# Side-chain replacements in a minibinder against an ArsR/SmtB family regulator

The starting design was a 63-residue minibinder that rested its second and third helices against the target, a metalloregulator ArsR/SmtB family transcription factor from Eubacteriales.

Target sequence: MENKELTQEELDAIKNDTIDYKIVERLADIMKALSEPSRIQIIHALSLSEMCVTDLSYALNMTQPLVSHHLRILRNLGLVKYERDGKALIYSLDDEHVLMLYKQGLEHAKEKVQ

Starting design: GLEKIKEIIEGMTREEATIYLAAWMYANDVGGITEMFELGDKMDPLSDEDAVAFLEEFIEENQ

This is the structural model for those sequences.
């Protein structure tokens, strides 16, 4: 599609296509949380398997307090969830939307690293 | 002691203080994951200075 110059009618349509600003703010918070490499590593690990803090700590070579800190942030934004299994809390990605968001970002990043 | 901790935490950012609190709770077997999350949530909106003060007071009260 060749993009020349938008008409006034096309510009008005764009102007009137608004997003609820609460949604804009939440999306920005999610992207800010994902800008931290340690949180990306946690999401990657959870994309492969659900895990408790101890397993994440081992897999990522991160201290348990650091893992717990990042999991709290991710949980507050609805990116991870947990379920109790006896005395342990088992973390997983919140839903398929989170997994797809991560996978698309990962594929894009891979295309730029050559 | 507490005097050594005060020197260590002085000048921390809010995020550093929040991580330190979690580490301190783990090391001293104080509270559990639920309380750790609640305290982290309380510290998130604080300035660096207020977060350090919160951390210091928590440690002092739970020694």
């Amino acid at each position: 599609m060749e993009n020349k110059e938008l008409t006034q009618e096309e510009l008005d349509a764009i102007k009137n296509d608004t997003i609820d600003y609460k949604i804009v703010e939440r999306l920005a918070d999610i992207m800010k949380a994902l800008s931290e490499p340690s949180r990306i590593q946690i999401i990657h690990a959870l994309s492969l398997s659900e895990m408790c803090v101890t397993d994440l700590s081992y897999a990522l070579n991160m201290t348990q307090p650091l893992v717990s800190h990042h999991l709290r942030i991710l949980r507050n934004l609805g990116l991870v969830k947990y379920e109790r299994d006896g005395k342990a809390l088992i973390y997983s990605l919140d839903d398929e939307h989170v997994l797809m968001l991560y996978k698309q970002g990962l594929e894009h990043a891979k295309e730029k690293v050559q | 002691g507490l005097e050594k901790i005060k020197e260590i935490i002085e000048g921390m950012t809010r995020e550093e203080a929040t991580i330190y609190l979690a580490a301190w709770m783990y090391a001293n077997d104080v509270g559990g994951i639920t309380e750790m999350f609640e305290l982290g949530d309380k510290m998130d909106p604080l300035s660096d200075e207020d977060a350090v003060a919160f951390l210091e007071e928590f440690i002092e009260e739970n020694q």

Along the binder's second helix, Glu15, Thr18 and Ile19 gathered around target His69, while Ala22, Ala23 and Tyr26 covered target Pro65. From the third helix, Phe37, Asp41 and Asp44 converged on target Arg72, and Ile33 reached Leu89 on a target strand. All structures and outcomes described here were computed from models of the interface, and none was measured.

## 1. T18Q

Binder Thr18, which lay against target His69 from the second helix, was replaced with glutamine. The design ranked far better than the start and became the best design so far. Gln18 kept the contact, and binder Glu15 now also packed against the histidine. The longer polar side chain may have helped its neighbour settle around the ring.

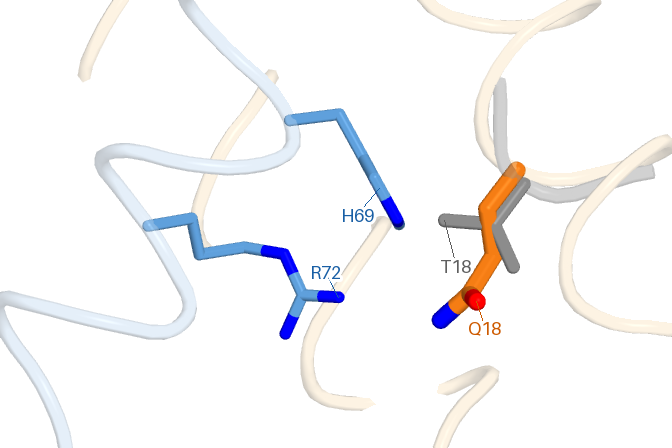
T18Q beside target His69 and Arg72, with the old side chain in gray, the new one in orange and target residues in blue. Only one of the repeated predictions is pictured each time, with dashes for its possible hydrogen bonds; the text goes by what most predictions agree on, which may be fewer bonds.

## 2. E15D

Binder Glu15, which both hydrogen-bonded to target His69 and packed against it, was shortened to aspartate. This replacement was expected to reduce affinity and was not kept. Asp15 preserved the charge and the hydrogen bond but lost the packing, suggesting that glutamate's extra methylene made a useful contact.

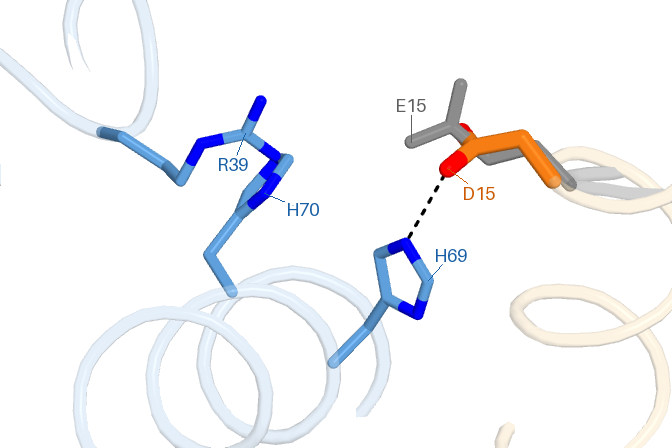
E15D with target Arg39, His69 and His70.

## 3. Q18L

Leucine took the place of binder Gln18, alongside target His69. The result was a poorer predicted binder, so glutamine stayed. Leu18 still touched the histidine, and binder Asp41 gained a salt bridge to target Arg75, but binder Glu15 no longer packed against His69. Neither threonine nor leucine supported that packing, which may explain glutamine's advantage.

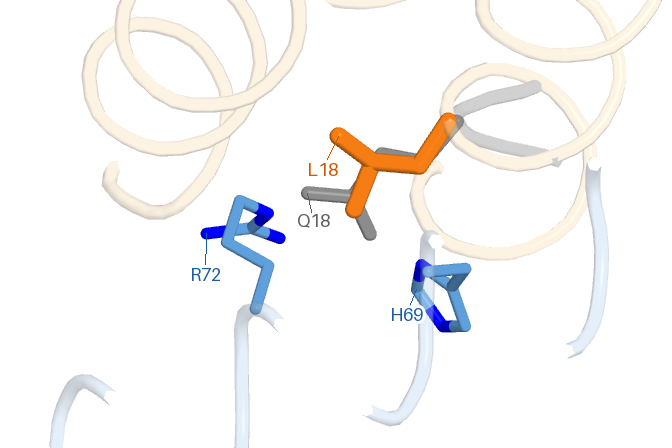
Q18L near target His69 and Arg72.

## 4. D41W

On the binder's third helix, Asp41 formed a salt bridge with target Arg72 and a hydrogen bond with target Asn76. With tryptophan in its place, the design ranked far worse and was set aside. The binder could not be placed reliably, leaving its new contacts unknown. Both the lost charge and the added bulk were plausible causes.

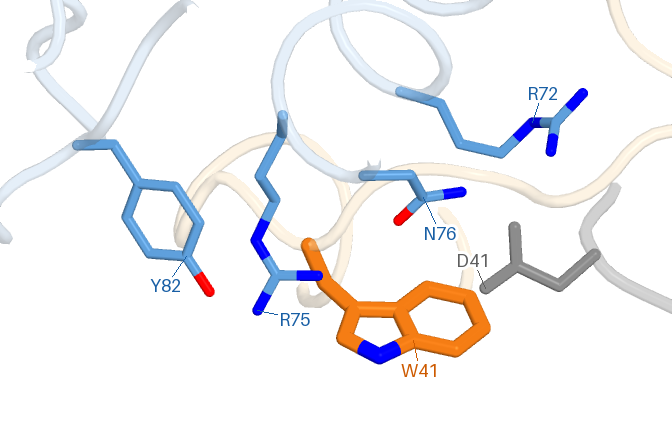
D41W laid onto the earlier design's pose, with target Arg72, Arg75, Asn76 and Tyr82.

## 5. Y26T

Threonine replaced binder Tyr26, a second-helix residue that lay across target Gln64 and Pro65 and hydrogen-bonded to Ser68. The change was predicted to destabilize the complex, and tyrosine was retained. Thr26 made no lasting contact with the target. Although it too carries a hydroxyl, it was probably too short to span the gap.

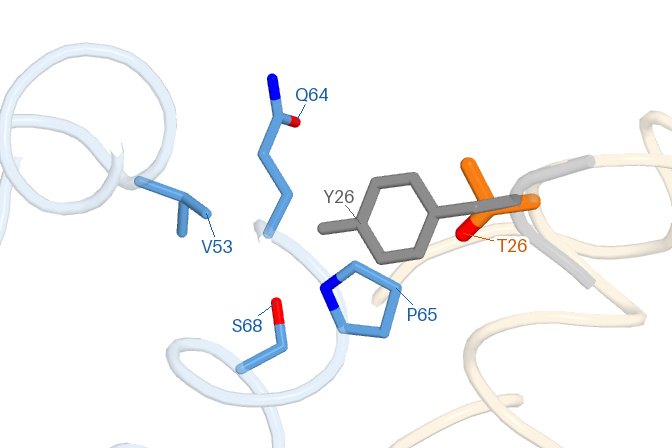
Y26T with target Val53, Gln64, Pro65 and Ser68.

## 6. D41S

Binder Asp41, the partner of target Arg72 and Asn76, was changed to serine. Predicted affinity fell sharply, and the replacement was dropped. Again the model gave no dependable arrangement of the complex. Since serine is small, crowding could hardly explain both results at this position, and the missing carboxylate was the likelier cause.

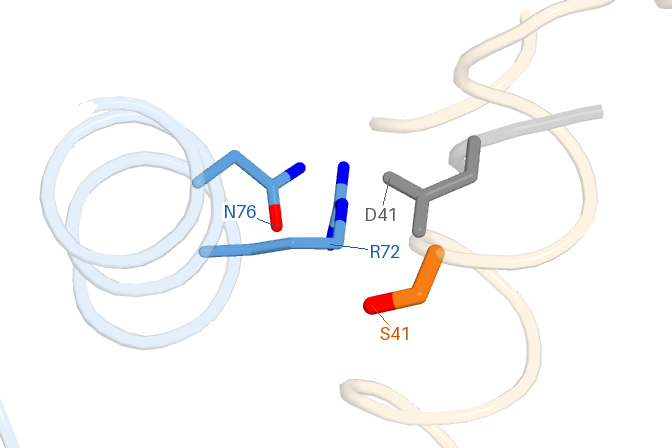
D41S beside target Arg72 and Asn76.

## 7. F37W

In the best design so far, binder Phe37 nestled against target Leu71, Arg72 and Arg75. Enlarging it to tryptophan gave a far poorer predicted binder, which was not carried forward.

Trp37 kept those contacts, reached target Tyr82 and Tyr91, and hydrogen-bonded to the side chain and backbone of target Ser68. However, binder Tyr26 lost its own bond to Ser68, and binder Glu15 lost its packing against His69. The larger ring may have won its contacts by disturbing the fit of the second helix.

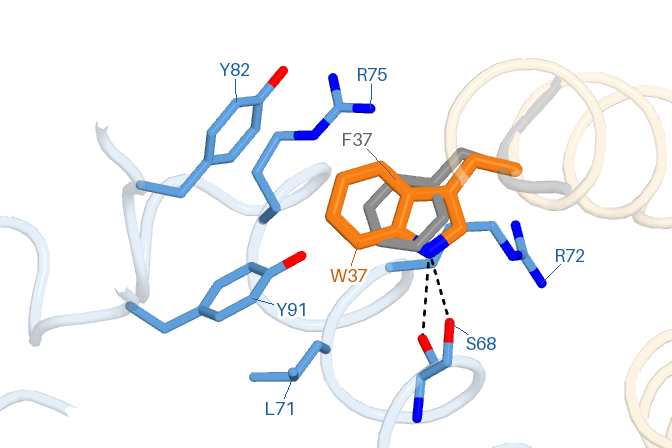
F37W among target Ser68, Leu71, Arg72, Arg75, Tyr82 and Tyr91.

## 8. D41L

Leucine was substituted for binder Asp41, opposite target Arg72 and Asn76. This design ranked far worse, and aspartate remained. Its position on the target was too uncertain to assign contacts. Leucine branches like aspartate but offers neither charge nor side-chain hydrogen bonding. Together with tryptophan and serine, it pointed to a need for the acidic group.

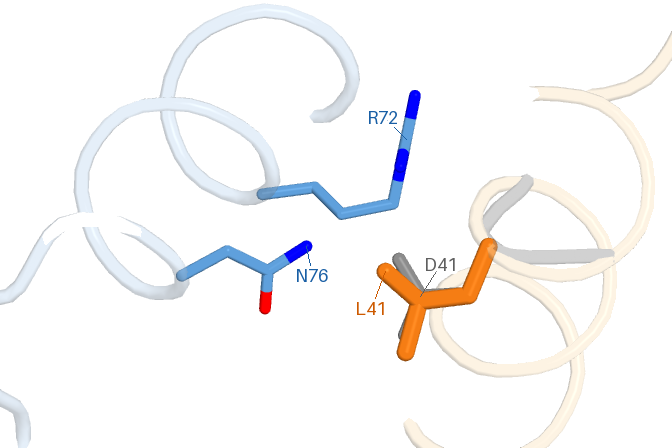
D41L superimposed on the earlier design's pose, with target Arg72 and Asn76.

## 9. I33E

Binder Ile33, early in the third helix and in contact with target Leu89, was replaced with glutamate. The replacement was expected to enhance affinity and joined T18Q in the best design so far. Glu33 kept the Leu89 contact, reached target Val53 and hydrogen-bonded to target Tyr91, which binder Phe37 now touched too. Glutamate probably suited this mixed surface because its methylenes could meet nonpolar groups while its tip accepted a bond from the tyrosine hydroxyl.

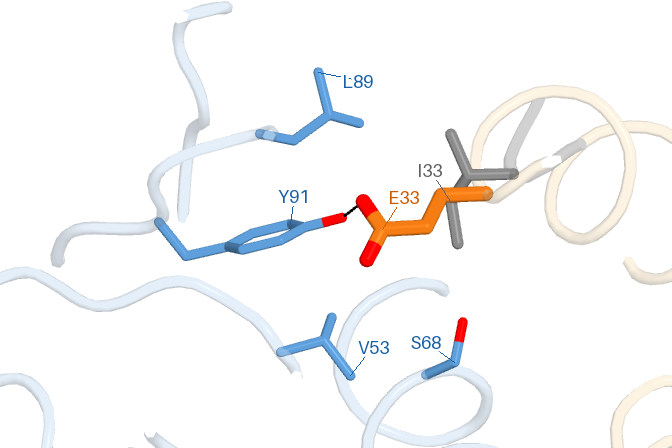
I33E with target Val53, Ser68, Leu89 and Tyr91.

## 10. V30F/T34E/M36E

Binder Val30 became phenylalanine, while Thr34 and Met36 both became glutamate. Val30 lay in a loop without consistent target contact. On the third helix, Thr34 only grazed target Tyr82, Arg84 and Leu89, and Met36 brushed target Ser68 and Arg72. The combination was predicted to stabilize the complex, and all three replacements were carried forward.

Glu34 formed a salt bridge with Arg84 and both packed against and hydrogen-bonded to Tyr82. Glu36 hydrogen-bonded to Ser68, whereas Phe30 found no regular partner on the target. Binder Glu33 and Phe37 also gained packing against target Tyr91 and Ser68, respectively. The new polar contacts offered a plausible explanation, but this design could not separate the contributions.

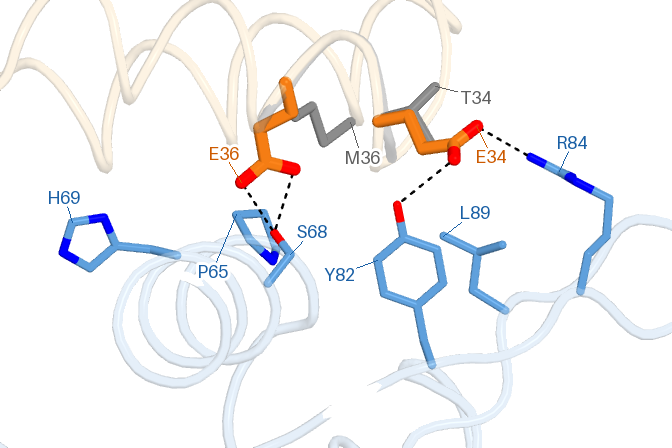
T34E/M36E with target Ser68, Tyr82, Arg84 and nearby residues.

## 11. E15L

Binder Glu15, with its hydrogen bond and packing at target His69, was exchanged for leucine. A large loss of affinity was predicted, so the glutamate was kept. Leu15 lay against the histidine but could not bond to it. Aspartate had retained only the bond and leucine only the packing, suggesting that this position needed both.

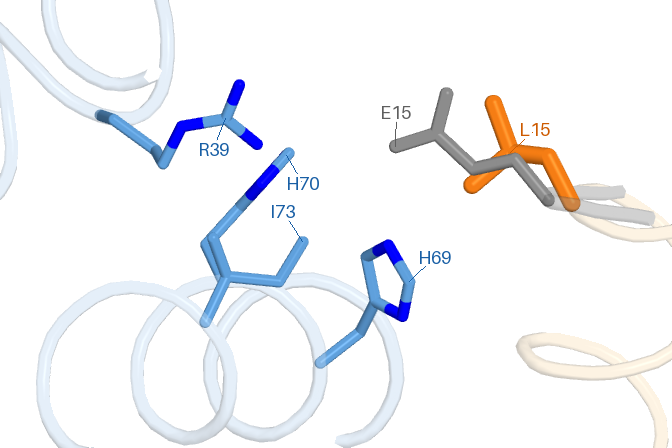
E15L near target Arg39, His69, His70 and Ile73.

## 12. E33W

Tryptophan replaced binder Glu33, which touched target Val53, Leu89 and Tyr91 and hydrogen-bonded to the last. The design ranked worse than the best so far and was discarded. Trp33 rested on target Tyr82 and Leu89, giving up Val53 and Tyr91. Binder Glu34 lost its hold on Tyr82, and binder Phe37 parted from target Ser68. Besides forfeiting the Tyr91 bond, the indole may have competed with its neighbour for Tyr82.

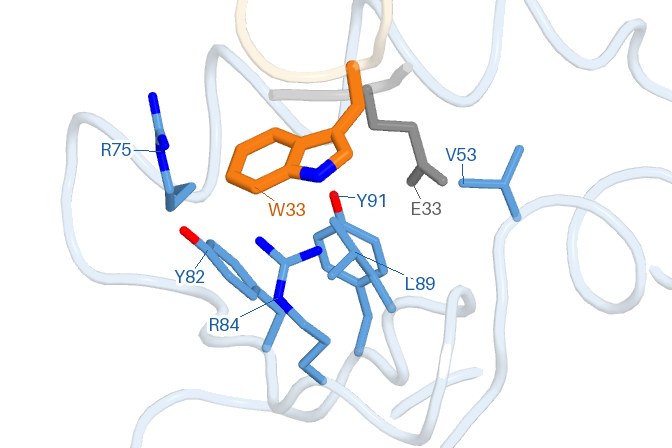
E33W with target Val53, Tyr82, Leu89, Tyr91 and nearby residues.

## 13. A23I/E34D/E36R

Isoleucine replaced binder Ala23, which touched target Pro65. At the same time, aspartate replaced Glu34, the partner of target Tyr82 and Arg84, and arginine replaced Glu36, the partner of target Ser68. Together they made a far poorer predicted binder, and none was retained.

Ile23 still met Pro65. Asp34 kept the Tyr82 hydrogen bond but lost the packing and the salt bridge, and Arg36 made no persistent target contact. Binder Tyr26 gained packing against Ser68, while binder Glu33 and Phe37 each lost some of theirs. A shorter acid and a positive charge near an arginine-rich surface could both have hurt, although no single replacement could be blamed.

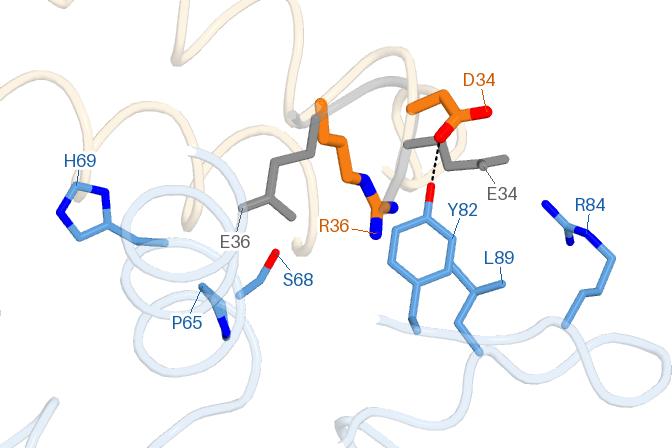
E34D/E36R with target Ser68, Tyr82, Arg84 and nearby residues.

## 14. A22L

Binder Ala22, whose methyl group faced target Pro65 from the second helix, was enlarged to leucine. This was expected to reduce affinity, and alanine stayed. Leu22 reached target Ser68 and His69 as well as Pro65, but binder Glu33 lost target Val53 and binder Glu34 lost target Tyr82. Extra bulk on one helix may have shifted the other away from the target's strands.

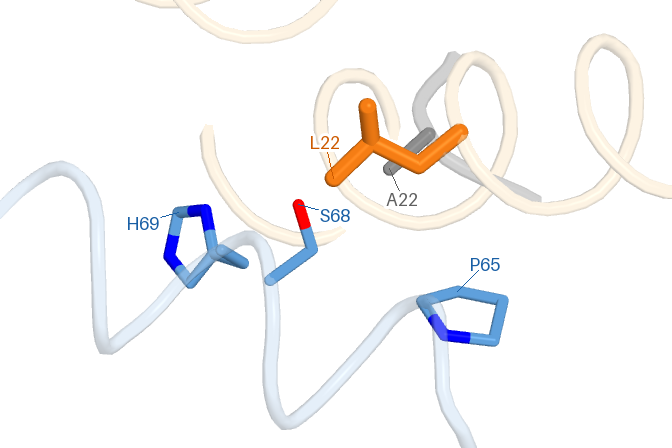
A22L beside target Pro65, Ser68 and His69.

## 15. E34Q

Binder Glu34, which engaged target Tyr82 and paired with target Arg84, was changed to its neutral counterpart, glutamine. The replacement was predicted to destabilize the complex greatly and was rejected. Gln34 held no steady contact, and packing was lost between binder Glu33 and target Val53 and between binder Phe37 and target Tyr91. Because the side chain's size hardly changed, charge was probably what anchored this position.

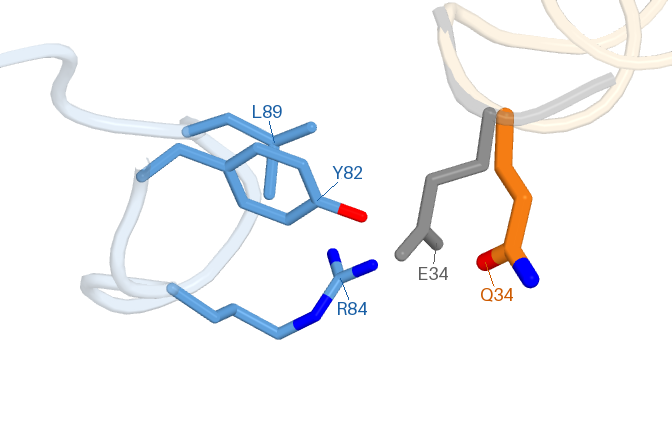
E34Q with target Tyr82, Arg84 and Leu89.

## 16. E15M/A22I/G40E

This design put methionine at binder Glu15, isoleucine at Ala22 and glutamate at Gly40. The old residues had, respectively, bonded to and packed against target His69, touched Pro65, and skimmed Arg72. It ranked far worse, leaving the best design so far unchanged.

Met15 kept only the packing, and Ile22 spread across target Pro65, Ser68 and His69. From the third helix, Glu40 lay against His69 and Arg72, forming a hydrogen bond with the first and a salt bridge with the second. Binder Phe37, however, lost target Ser68 and Leu71. Crowding and the missing bond at position 15 may have outweighed the gains, but their shares remained unresolved.

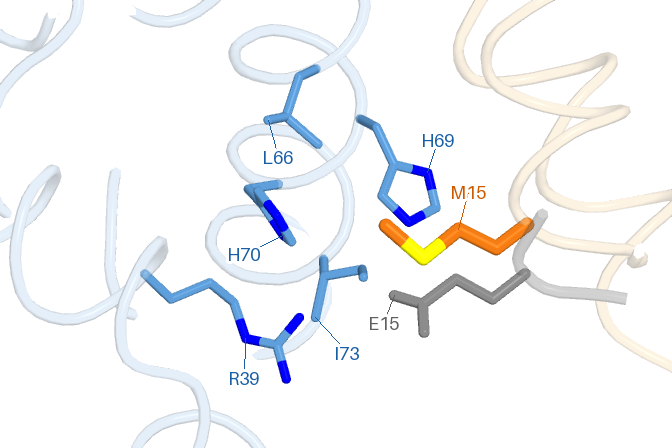
E15M with target Arg39, Leu66, His69, His70 and Ile73.

## 17. E33R

Arginine reversed the charge of binder Glu33, which sat against target Val53 and Leu89 and both touched and bonded to Tyr91. The design was a poorer predicted binder and was not adopted. Arg33 touched only Leu89, while binder Glu34 lost target Tyr82 and binder Phe37 lost target Ser68. Tryptophan had caused the same neighbouring losses, so size and the absent Tyr91 bond may have mattered as much as charge.

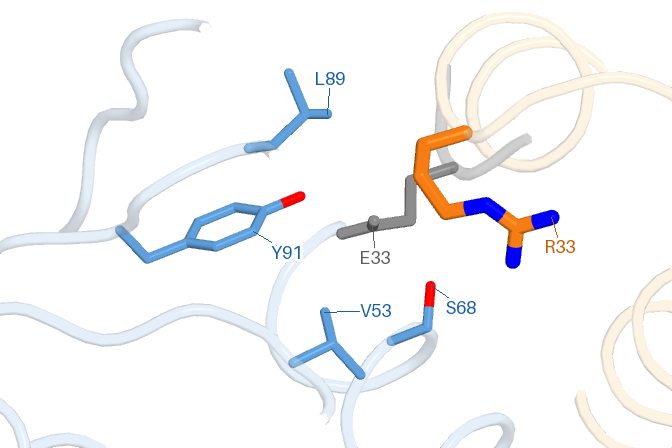
E33R near target Val53, Ser68, Leu89 and Tyr91.

## 18. E15M

Binder Glu15, the hydrogen-bonding and packing partner of target His69, was replaced with methionine, this time with no other change. The design ranked worse, and glutamate was retained. Like leucine, Met15 packed against the histidine without bonding to it. Its penalty was smaller, perhaps because a flexible, unbranched chain better resembles glutamate, though the contacts did not explain the difference.

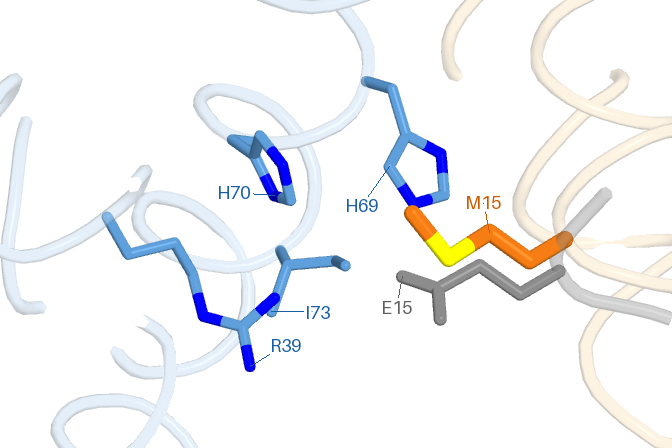
E15M beside target Arg39, His69, His70 and Ile73.

## The best design and what the target favored

The best design overall was design 10, which carried T18Q/V30F/I33E/T34E/M36E. It ranked far better than the start, and its interface was predicted with confidence.

Final design: GLEKIKEIIEGMTREEAQIYLAAWMYANDFGGEEEEFELGDKMDPLSDEDAVAFLEEFIEENQ

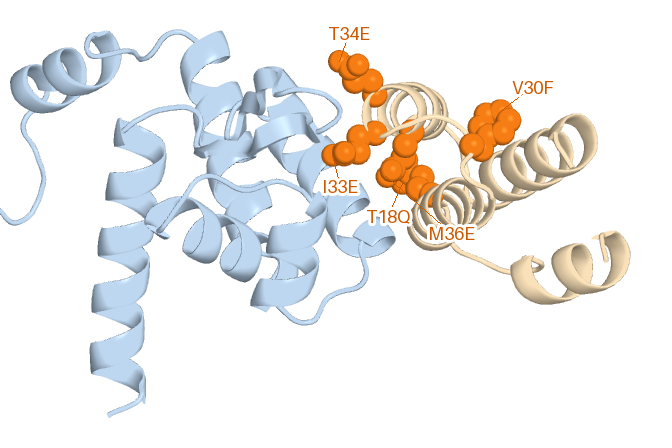
The whole final complex, with the target in pale blue, the binder in pale orange and side chains that differ from the start as orange spheres.

On the binder's second helix, the predictions favored long polar side chains around target His69, with Glu15 and Gln18 beside the nonpolar Ile19. Opposite target Pro65, they favored a small alanine at position 22 and the reach of tyrosine at 26. Ala23 was also retained but was never varied alone.

On the third helix, they favored Phe37 surrounded by acidic residues: Glu33 for target Tyr91, Glu34 for Tyr82 and Arg84, and Asp41 for Arg72 and Asn76. Binder Glu36 bonded to target Ser68, although its contribution, like that of Phe30 in the loop, was never isolated. Binder Asp44 also paired with Arg72 but was not varied.

The predictions argued most strongly against removing the charge at binder positions 34 and 41, placing leucine at 15, or enlarging Phe37 to tryptophan. They also disfavored shortening Glu15 or Tyr26 and adding bulk at 22 or 33. Larger side chains often gained local contacts at a cost elsewhere, so the modelled complex favored residues that matched a specific target partner while leaving the rest of the interface largely in place.